The starting design is a nanobody (VHH) of 122 residues, modelled against a bacterial DNA polymerase beta domain protein region. Its CDR3 loop runs along a strand of the target and leans on a neighbouring helix, which CDR1, CDR2 and part of the framework also touch. All structures and outcomes here are computed rather than measured, so read every effect on binding as a prediction.

Target sequence: MNGALGHRISAAVERCFAEDDRLLAVYLLGSAVRDELRRESDIDLALMPKPGTSIPAIERFNVAGCLSAQLGRQVDLGELGSHNLVYAREAILTGERIYLRDAFAADLRAATLLGMYFRFNEEREEVLDAYRAG

Starting design: EVKLVESGGGLVQPGGSLRLSCAASGFNFSRAYMAWYRQTPGKQRDLVADIFSDGVINYGDSVKGRFTISRDNTKNTVYLQMNSLKPEDTAVYYCTASYYNRGYGERLRASWGQGTQVTVSS

Backbone model:
């Protein structure tokens, strides 16, 4: 990803989340990760909050608007958690971490979510195998 | 395609009033979060007011009691009534919308308007 765009996004995140201590990191996904965005392209961001926390819906609406205002582009905003492990895997493994507050906590959280994803997949495959055999 | 078109800005004397409008299209307006932001020269962008689809409203501290946000879901338009205007209200005012798109699951999409200039000067 182009460093100038990444810096613009990181600065916007810092500004929009200035008083929120629940945020560990933000990941950039999609075409922006692979190359510099075209002028009209959406910016796809995934929030990584601290374990056991989430950004309330009201604040998510606020920060999505704030980010869009700062960046002058459409912004898609999601949140990582145990409730969306497939999304978490995509962000962590294929995305780019463009904003970081606590490297150790973020790395641990990422490892934890990936671990949950792999256990979820293993359990799902066991259930599916049981149905196919039945 | 999503469009947000602000209007109603201009030059006004201190103590005066202006009404900003933001006409929206390309998303489900009645379910959307709508907001006004402003940016003053040399300063960061600030939330002025927002309004949720269920009618919950919030204001920035510097505009409480002077500004009123409202929405008309039949016209897909959000308004900002600005009374008792002060020179420090001089800024470009931007309309934003946050909404869930059917194809994005639990993810939000946020869109940004072009802005309208408000100038408060003697």
């Amino acid at each position: 990803m182009n460093g100038a765009l990444g810096h613009r996004i990181s600065a916007a995140v810092e500004r929009c989340f200035a008083e929120d201590d629940r945020l560990l990191a933000v990941y950039l996904l999609g075409s922006a990760v692979r190359d510099e965005l075209r002028r009209e392209s959406d910016i796809d961001l995934a929030l990584m909050p601290k374990p056991g926390t989430s950004i309330p819906a009201i604040e998510r609406f606020n920060v999505a608007g704030c980010l869009s205002a700062q960046l002058g582009r459409q912004v898609d905003l999601g949140e990582l958690g145990s409730h969306n492990l497939v999304y978490a895997r995509e962000a962590i493994l294929t995305g780019e971490r463009i904003y970081l507050r606590d490297a150790f906590a973020a790395d641990l959280r990422a490892a934890t979510l990936l671990g949950m994803y792999f256990r979820f997949n293993e359990e799902r495959e066991e259930v599916l195998d049981a149905y196919r055999a039945g | 395609e999503v469009k947000l078109v602000e209007s109603g800005g201009g030059l006004v004397q201190p103590g005066g009033s202006l009404r900003l409008s933001c006409a929206a299209s390309g998303f489900n307006f009645s379910r959307a979060y709508m907001a006004w932001y402003r940016q003053t020269p040399g300063k960061q962008r600030d939330l002025v007011a927002d309004i949720f689809s269920d009618g919950v409203i919030n204001y920035g501290d510097s505009v409480k009691g002077r500004f009123t946000i409202s929405r008309d879901n039949t016209k897909n338009t959000v308004y900002l009534q600005m009374n008792s205007l002060k020179p420090e209200d001089t800024a470009v005012y931007y309309c934003t919308a946050s909404y869930y798109n059917r194809g994005y699951g639990e993810r939000l999409r946020a869109s940004w308007g072009q802005g309208t200039q408000v100038t408060v000067s003697s």

Numbering is sequential along each chain and follows no antibody scheme. In CDR3, the backbones of Leu108 and Ala110 hydrogen-bond to those of target Leu77 and Val75, while Arg107 and Arg109 reach the acidic target residues Asp42, Asp44 and Asp76. On the helix, target Phe61 is surrounded by binder Tyr33, Ser98, Tyr100 and Leu108. Each trial makes one replacement in the binder and is compared with the parent, meaning the best design so far.

Trial 1, Ala110→Tyr in CDR3, is far inferior by the score. Alanine rests against target Ala64 while its backbone hydrogen-bonds to target Ser68 and Val75. The variant has no reliable pose, so its contacts are unknown, but a phenol ring probably cannot fit where the chains lie this close.

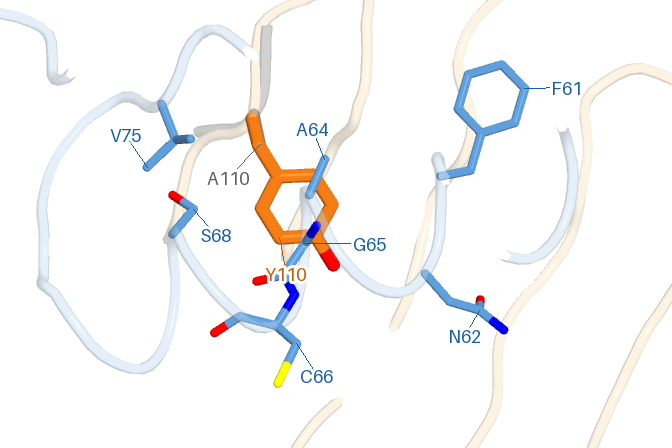
Ala110→Tyr laid onto the parent's pose, with the old side chain gray, the new one orange, and target residues including Ala64, Ser68 and Val75 blue. The close-ups each come from a single predicted structure, whose polar contacts are dashed; the text counts only contacts that most of the models share.

Trial 2 makes Arg109→Asn, one position earlier, and gives a large predicted loss. The arginine forms salt bridges with target Asp42 and Asp76. Asparagine is short and neutral, so it presumably cannot stand in for that charge pairing, and the variant cannot be placed with confidence.

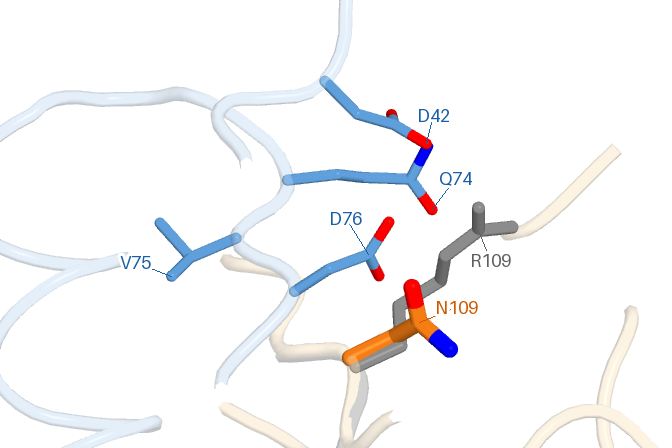
Arg109→Asn laid onto the parent's pose, near target Asp42 and Asp76.

In trial 3, Tyr33→Met in CDR1 scores as far inferior. Tyrosine lies against target Phe61 and Asn62 and hydrogen-bonds to the latter. No dependable pose emerges with methionine, which suggests that a flexible, nonpolar chain is a poor substitute for a flat ring with a polar tip.

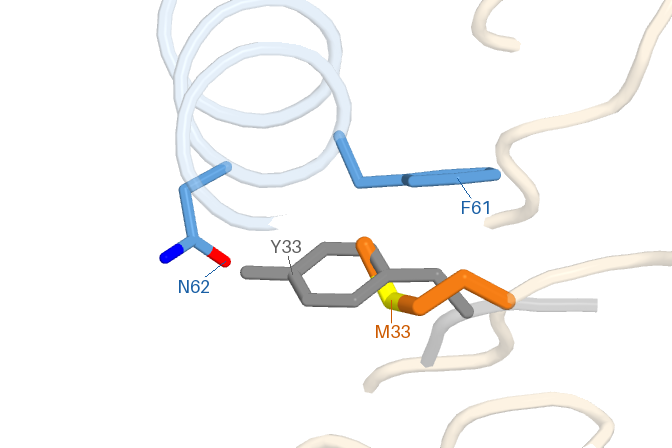
Tyr33→Met with target Phe61 and Asn62.

Trial 4, Asp50→Asn in CDR2, leaves the score about level. Aspartate only grazes target Asn62, whereas asparagine hydrogen-bonds to it, and binder Arg109 gains packing against target Asp76. New contacts in a model need not add up to a better design, and this replacement is not kept.

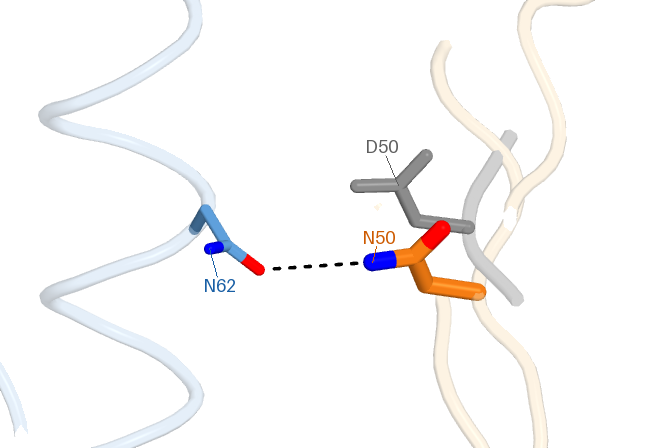
Asp50→Asn beside target Asn62.

Ser98→Gln, in CDR3, brings a large predicted loss in trial 5. Serine sits against target Phe61 and hydrogen-bonds to the backbone at Phe61 and Gly65. Glutamine can also form hydrogen bonds, but it is probably too long for a site so near the helix, and the variant's placement is uncertain.

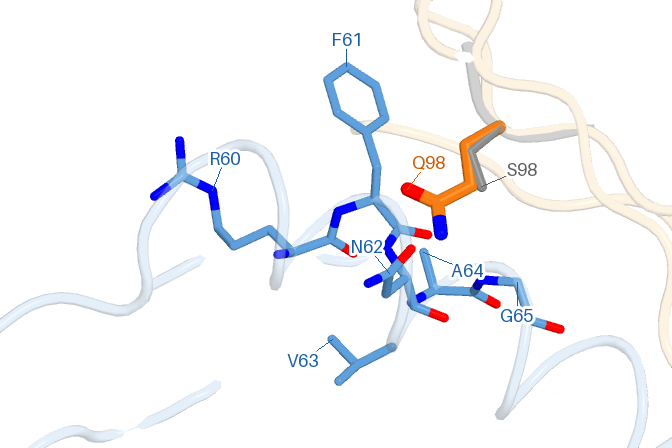
Ser98→Gln laid onto the parent's pose, along target Arg60 to Gly65.

Trial 6 tries Ser98→Arg, which is far inferior by the score. Where the small hydroxyl meets the target backbone, there is now a long, charged side chain to accommodate. Crowding is a likely cause, though there is no trustworthy pose to confirm it.

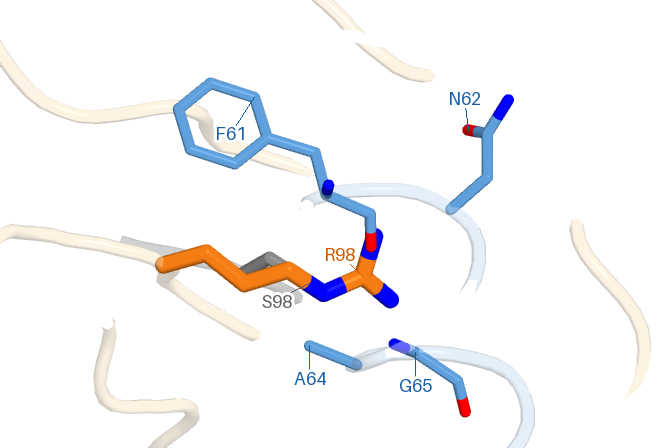
Ser98→Arg with target Phe61, Asn62, Ala64 and Gly65.

With Leu108→Ser in CDR3, trial 7 shows a large predicted loss. Leucine nestles against target Arg60 and Phe61, and its backbone pairs with target Leu77. Serine could make the same backbone bond in principle, yet the variant finds no convincing pose, which points to a need for the hydrophobic side chain itself.

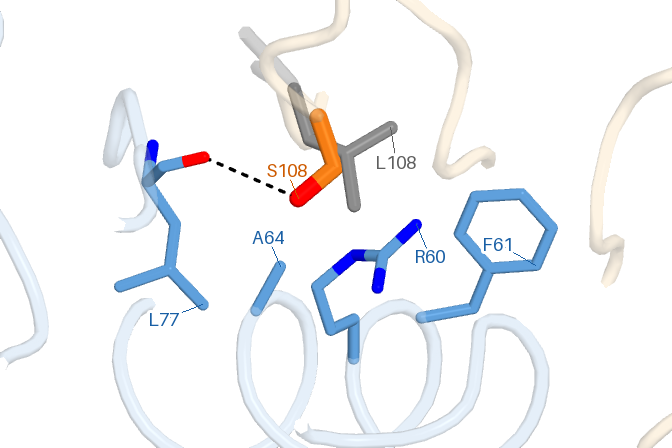
Leu108→Ser with target Arg60, Phe61, Ala64 and Leu77.

Trial 8, Leu108→Gln, is inferior by the score. This variant also lacks a reliable pose, although the loss is smaller than with serine. Glutamine may supply some of leucine's bulk while putting a polar amide where target Phe61 favors hydrocarbon.

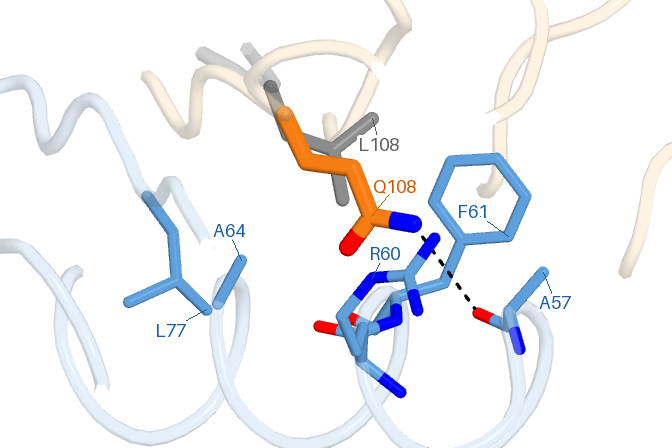
Leu108→Gln among target Ala57, Arg60, Phe61, Ala64 and Leu77.

For Arg109→Tyr, in trial 9, the predicted loss is large. Tyrosine has more reach than asparagine and can donate a hydrogen bond, but it offers target Asp42 and Asp76 no positive charge. The complex is not confidently modelled, and size and polarity alone seem insufficient here.

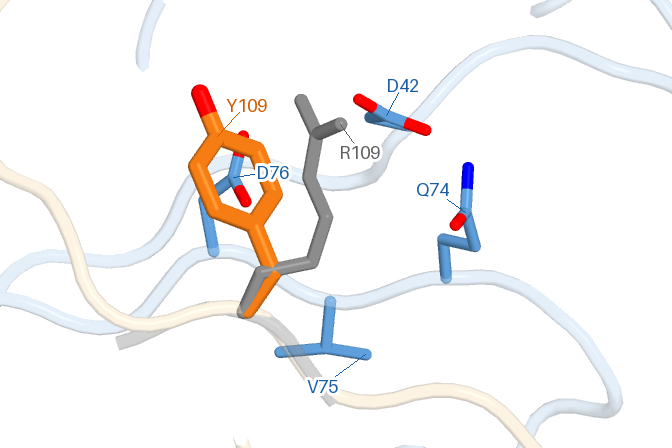
Arg109→Tyr laid onto the parent's pose, with target Asp42, Gln74, Val75 and Asp76.

Trial 10 introduces Arg107→Leu in CDR3 and yields a predicted loss. This arginine forms a salt bridge with target Asp44 and lies along target Leu77, Gly78 and Tyr87. Leucine might suit the nonpolar part of that surface, but it lacks both the charge and the length, which may be why its pose is unresolved.

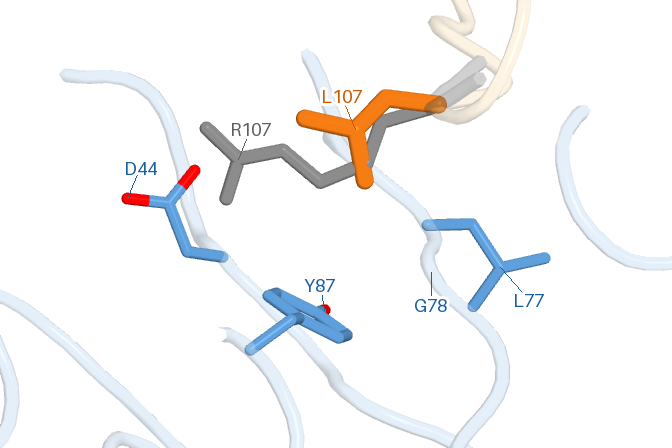
Arg107→Leu with target Asp44, Leu77, Gly78 and Tyr87.

In trial 11, Tyr33→Val is far inferior to the parent by the score. Valine is probably too short to cover target Phe61 and Asn62, and its side chain cannot hydrogen-bond. As with methionine, the model settles on no firm arrangement.

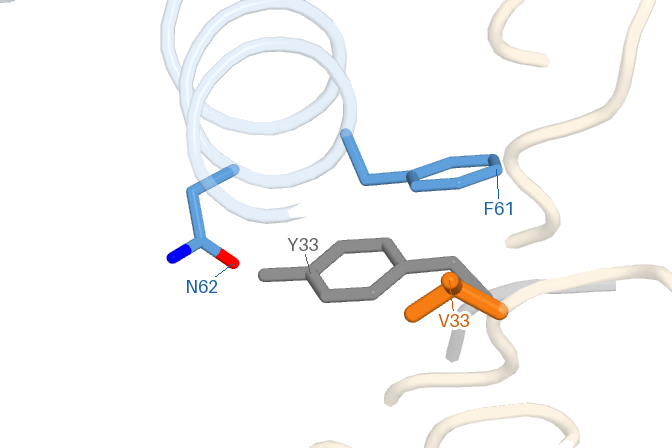
Tyr33→Val beside target Phe61 and Asn62.

Trial 12, Tyr99→Glu in CDR3, produces a large predicted loss. The tyrosine only brushes target Gln74 and the variant has no dependable pose, so the contacts do not explain the result. The ring may support the loop's own shape, or a negative charge may be unwelcome near the target's aspartates.

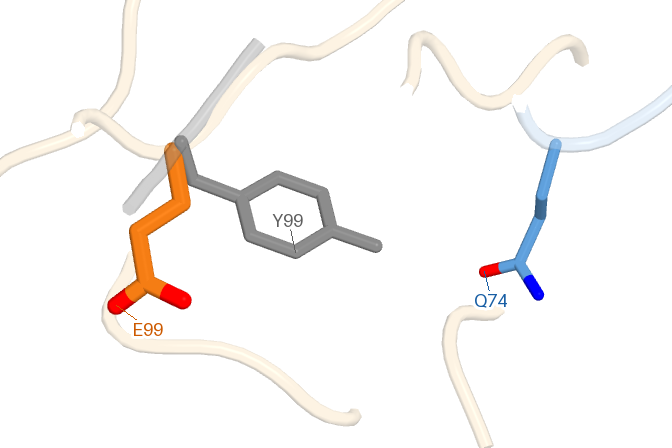
Tyr99→Glu laid onto the parent's pose, near target Gln74.

Arg109→His, in trial 13, comes out far inferior by the score. Histidine is shorter than arginine and mostly uncharged at neutral pH, and the variant cannot be reliably positioned. Together with the asparagine and tyrosine results, this suggests that target Asp42 and Asp76 call for a long, positively charged partner.

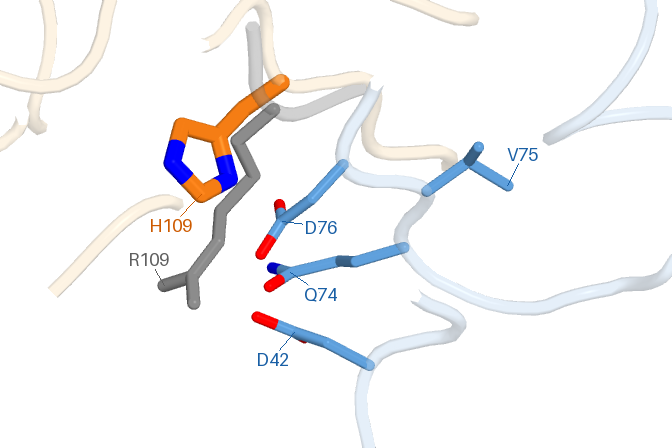
Arg109→His near target Asp42 and Asp76.

Trial 14 makes Tyr100→Phe in CDR3, and the outcome is a predicted loss. Tyrosine leans on target Phe61, and phenylalanine keeps the ring, yet the pose becomes uncertain. The hydroxyl has no evident hydrogen-bond partner on the target, so the contacts leave its contribution unexplained.

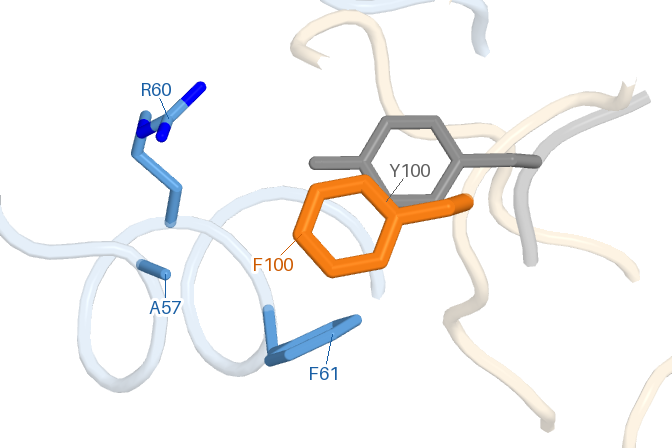
Tyr100→Phe with target Ala57, Arg60 and Phe61.

Trial 15 makes Phe52→Tyr in CDR2, which is far superior by the score. Both rings pack against target Ile58, and the new hydroxyl shows no hydrogen bond to the target. Elsewhere, binder Thr96 comes into contact with target Ala69, so the nanobody may seat a little differently along the helix, but the contacts do not account for so large a predicted gain. The Tyr52 design becomes the parent.

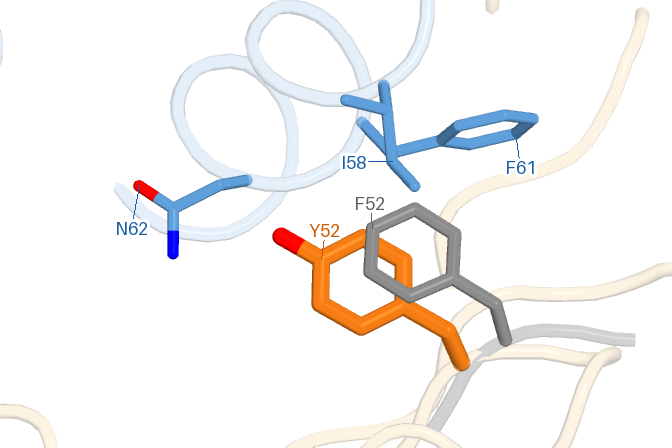
Phe52→Tyr with target Ile58, Phe61 and Asn62.

In trial 16, Tyr33→Arg gives a predicted loss against this parent. Arginine keeps the packing on target Phe61 and Asn62 and the hydrogen bond to Asn62, perhaps because it too has a flat, polar group. The differences lie elsewhere: binder Leu108 gains contact with target Ala64, but binder Tyr37 and Thr96 lose their packing on target Gly65 and Ala69, respectively, and binder Asp50 loses a hydrogen bond that it makes to Asn62 in this parent. A replacement can apparently preserve its own contacts while disturbing the wider fit. Tyr33 stays.

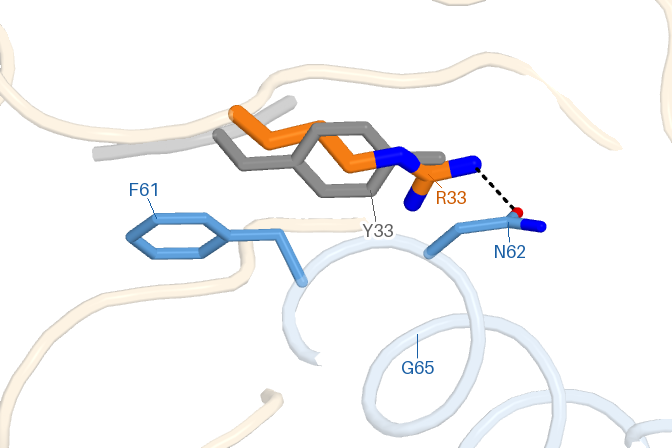
Tyr33→Arg with target Phe61, Asn62 and Gly65.

Leu108→Ile, in trial 17, is superior by the score. Isoleucine retains the packing against target Arg60 and Phe61 and the backbone pairing with target Leu77. Binder Tyr37 loses its contact with target Gly65 and its hydrogen bond to the backbone of target Cys66, so the contacts offer no clear reason for the gain. Unlike serine and glutamine, isoleucine preserves hydrophobic bulk, and its branch near the backbone may favor the extended shape needed for strand pairing. Ile108 joins Tyr52 in the parent.

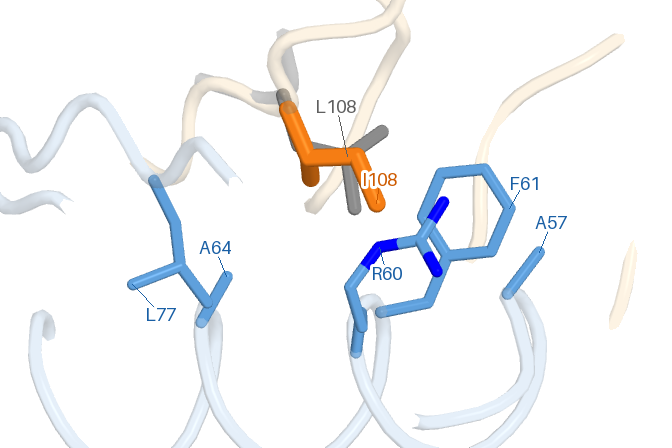
Leu108→Ile among target Ala57, Arg60, Phe61, Ala64 and Leu77.

Trial 18, Ser98→Ile, results in a large predicted loss. Isoleucine has no hydroxyl for the backbone of target Phe61 and Gly65, and the variant has no credible pose. Polar, charged and hydrophobic replacements all fare badly here, and all are larger than serine, so limited room is the simplest inference. The parent is unchanged.

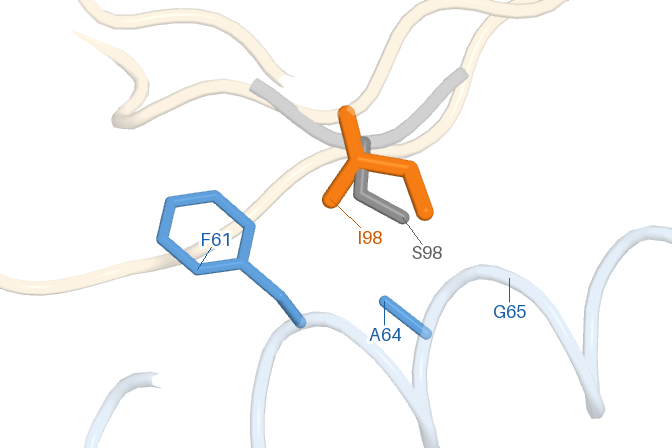
Ser98→Ile with target Phe61, Ala64 and Gly65.

The best design overall carries Phe52→Tyr and Leu108→Ile and is far superior to the start by the score.

Final design: EVKLVESGGGLVQPGGSLRLSCAASGFNFSRAYMAWYRQTPGKQRDLVADIYSDGVINYGDSVKGRFTISRDNTKNTVYLQMNSLKPEDTAVYYCTASYYNRGYGERIRASWGQGTQVTVSS

Its interface is predicted with moderate confidence and retains the original strand pairing and salt bridges. In addition, binder Thr96 touches target Ala69, binder Asn101 hydrogen-bonds to target Asp76, and framework residues Gln44, Arg45 and Asp46 gather around target Arg15. None of these added contacts is tested by a replacement of its own.

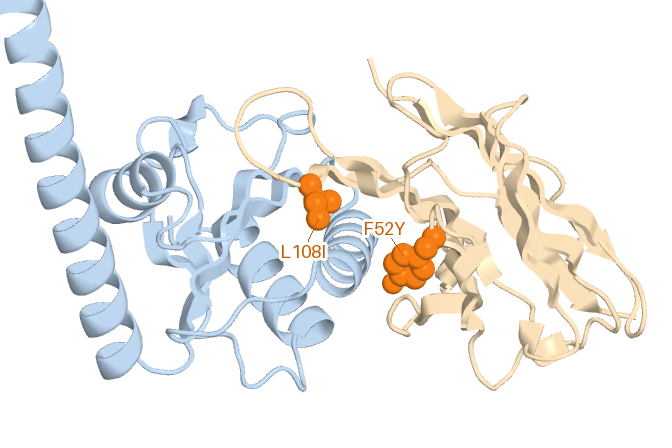
The final complex, with the target pale blue, the binder pale orange, and binder Tyr52 and Ile108 as orange spheres.

The predictions favor a binder whose CDR3 pairs closely with the target strand at Val75 and Leu77 and presents arginines at 107 and 109 to the nearby aspartates. Between those arginines, position 108 needs a branched hydrophobic side chain against target Arg60 and Phe61, with isoleucine preferred to leucine. Small residues suit the places nearest the helix, serine at 98 and alanine at 110. Along the helix face formed by target Ile58, Phe61 and Asn62, tyrosine is the best residue tried at each of binder positions 33, 52 and 100, even where its advantage has no visible explanation. The same predictions argue against adding bulk at 98 or 110, removing the charge at 107 or 109, making 108 polar, giving up the ring at 33, or putting glutamate in place of Tyr99.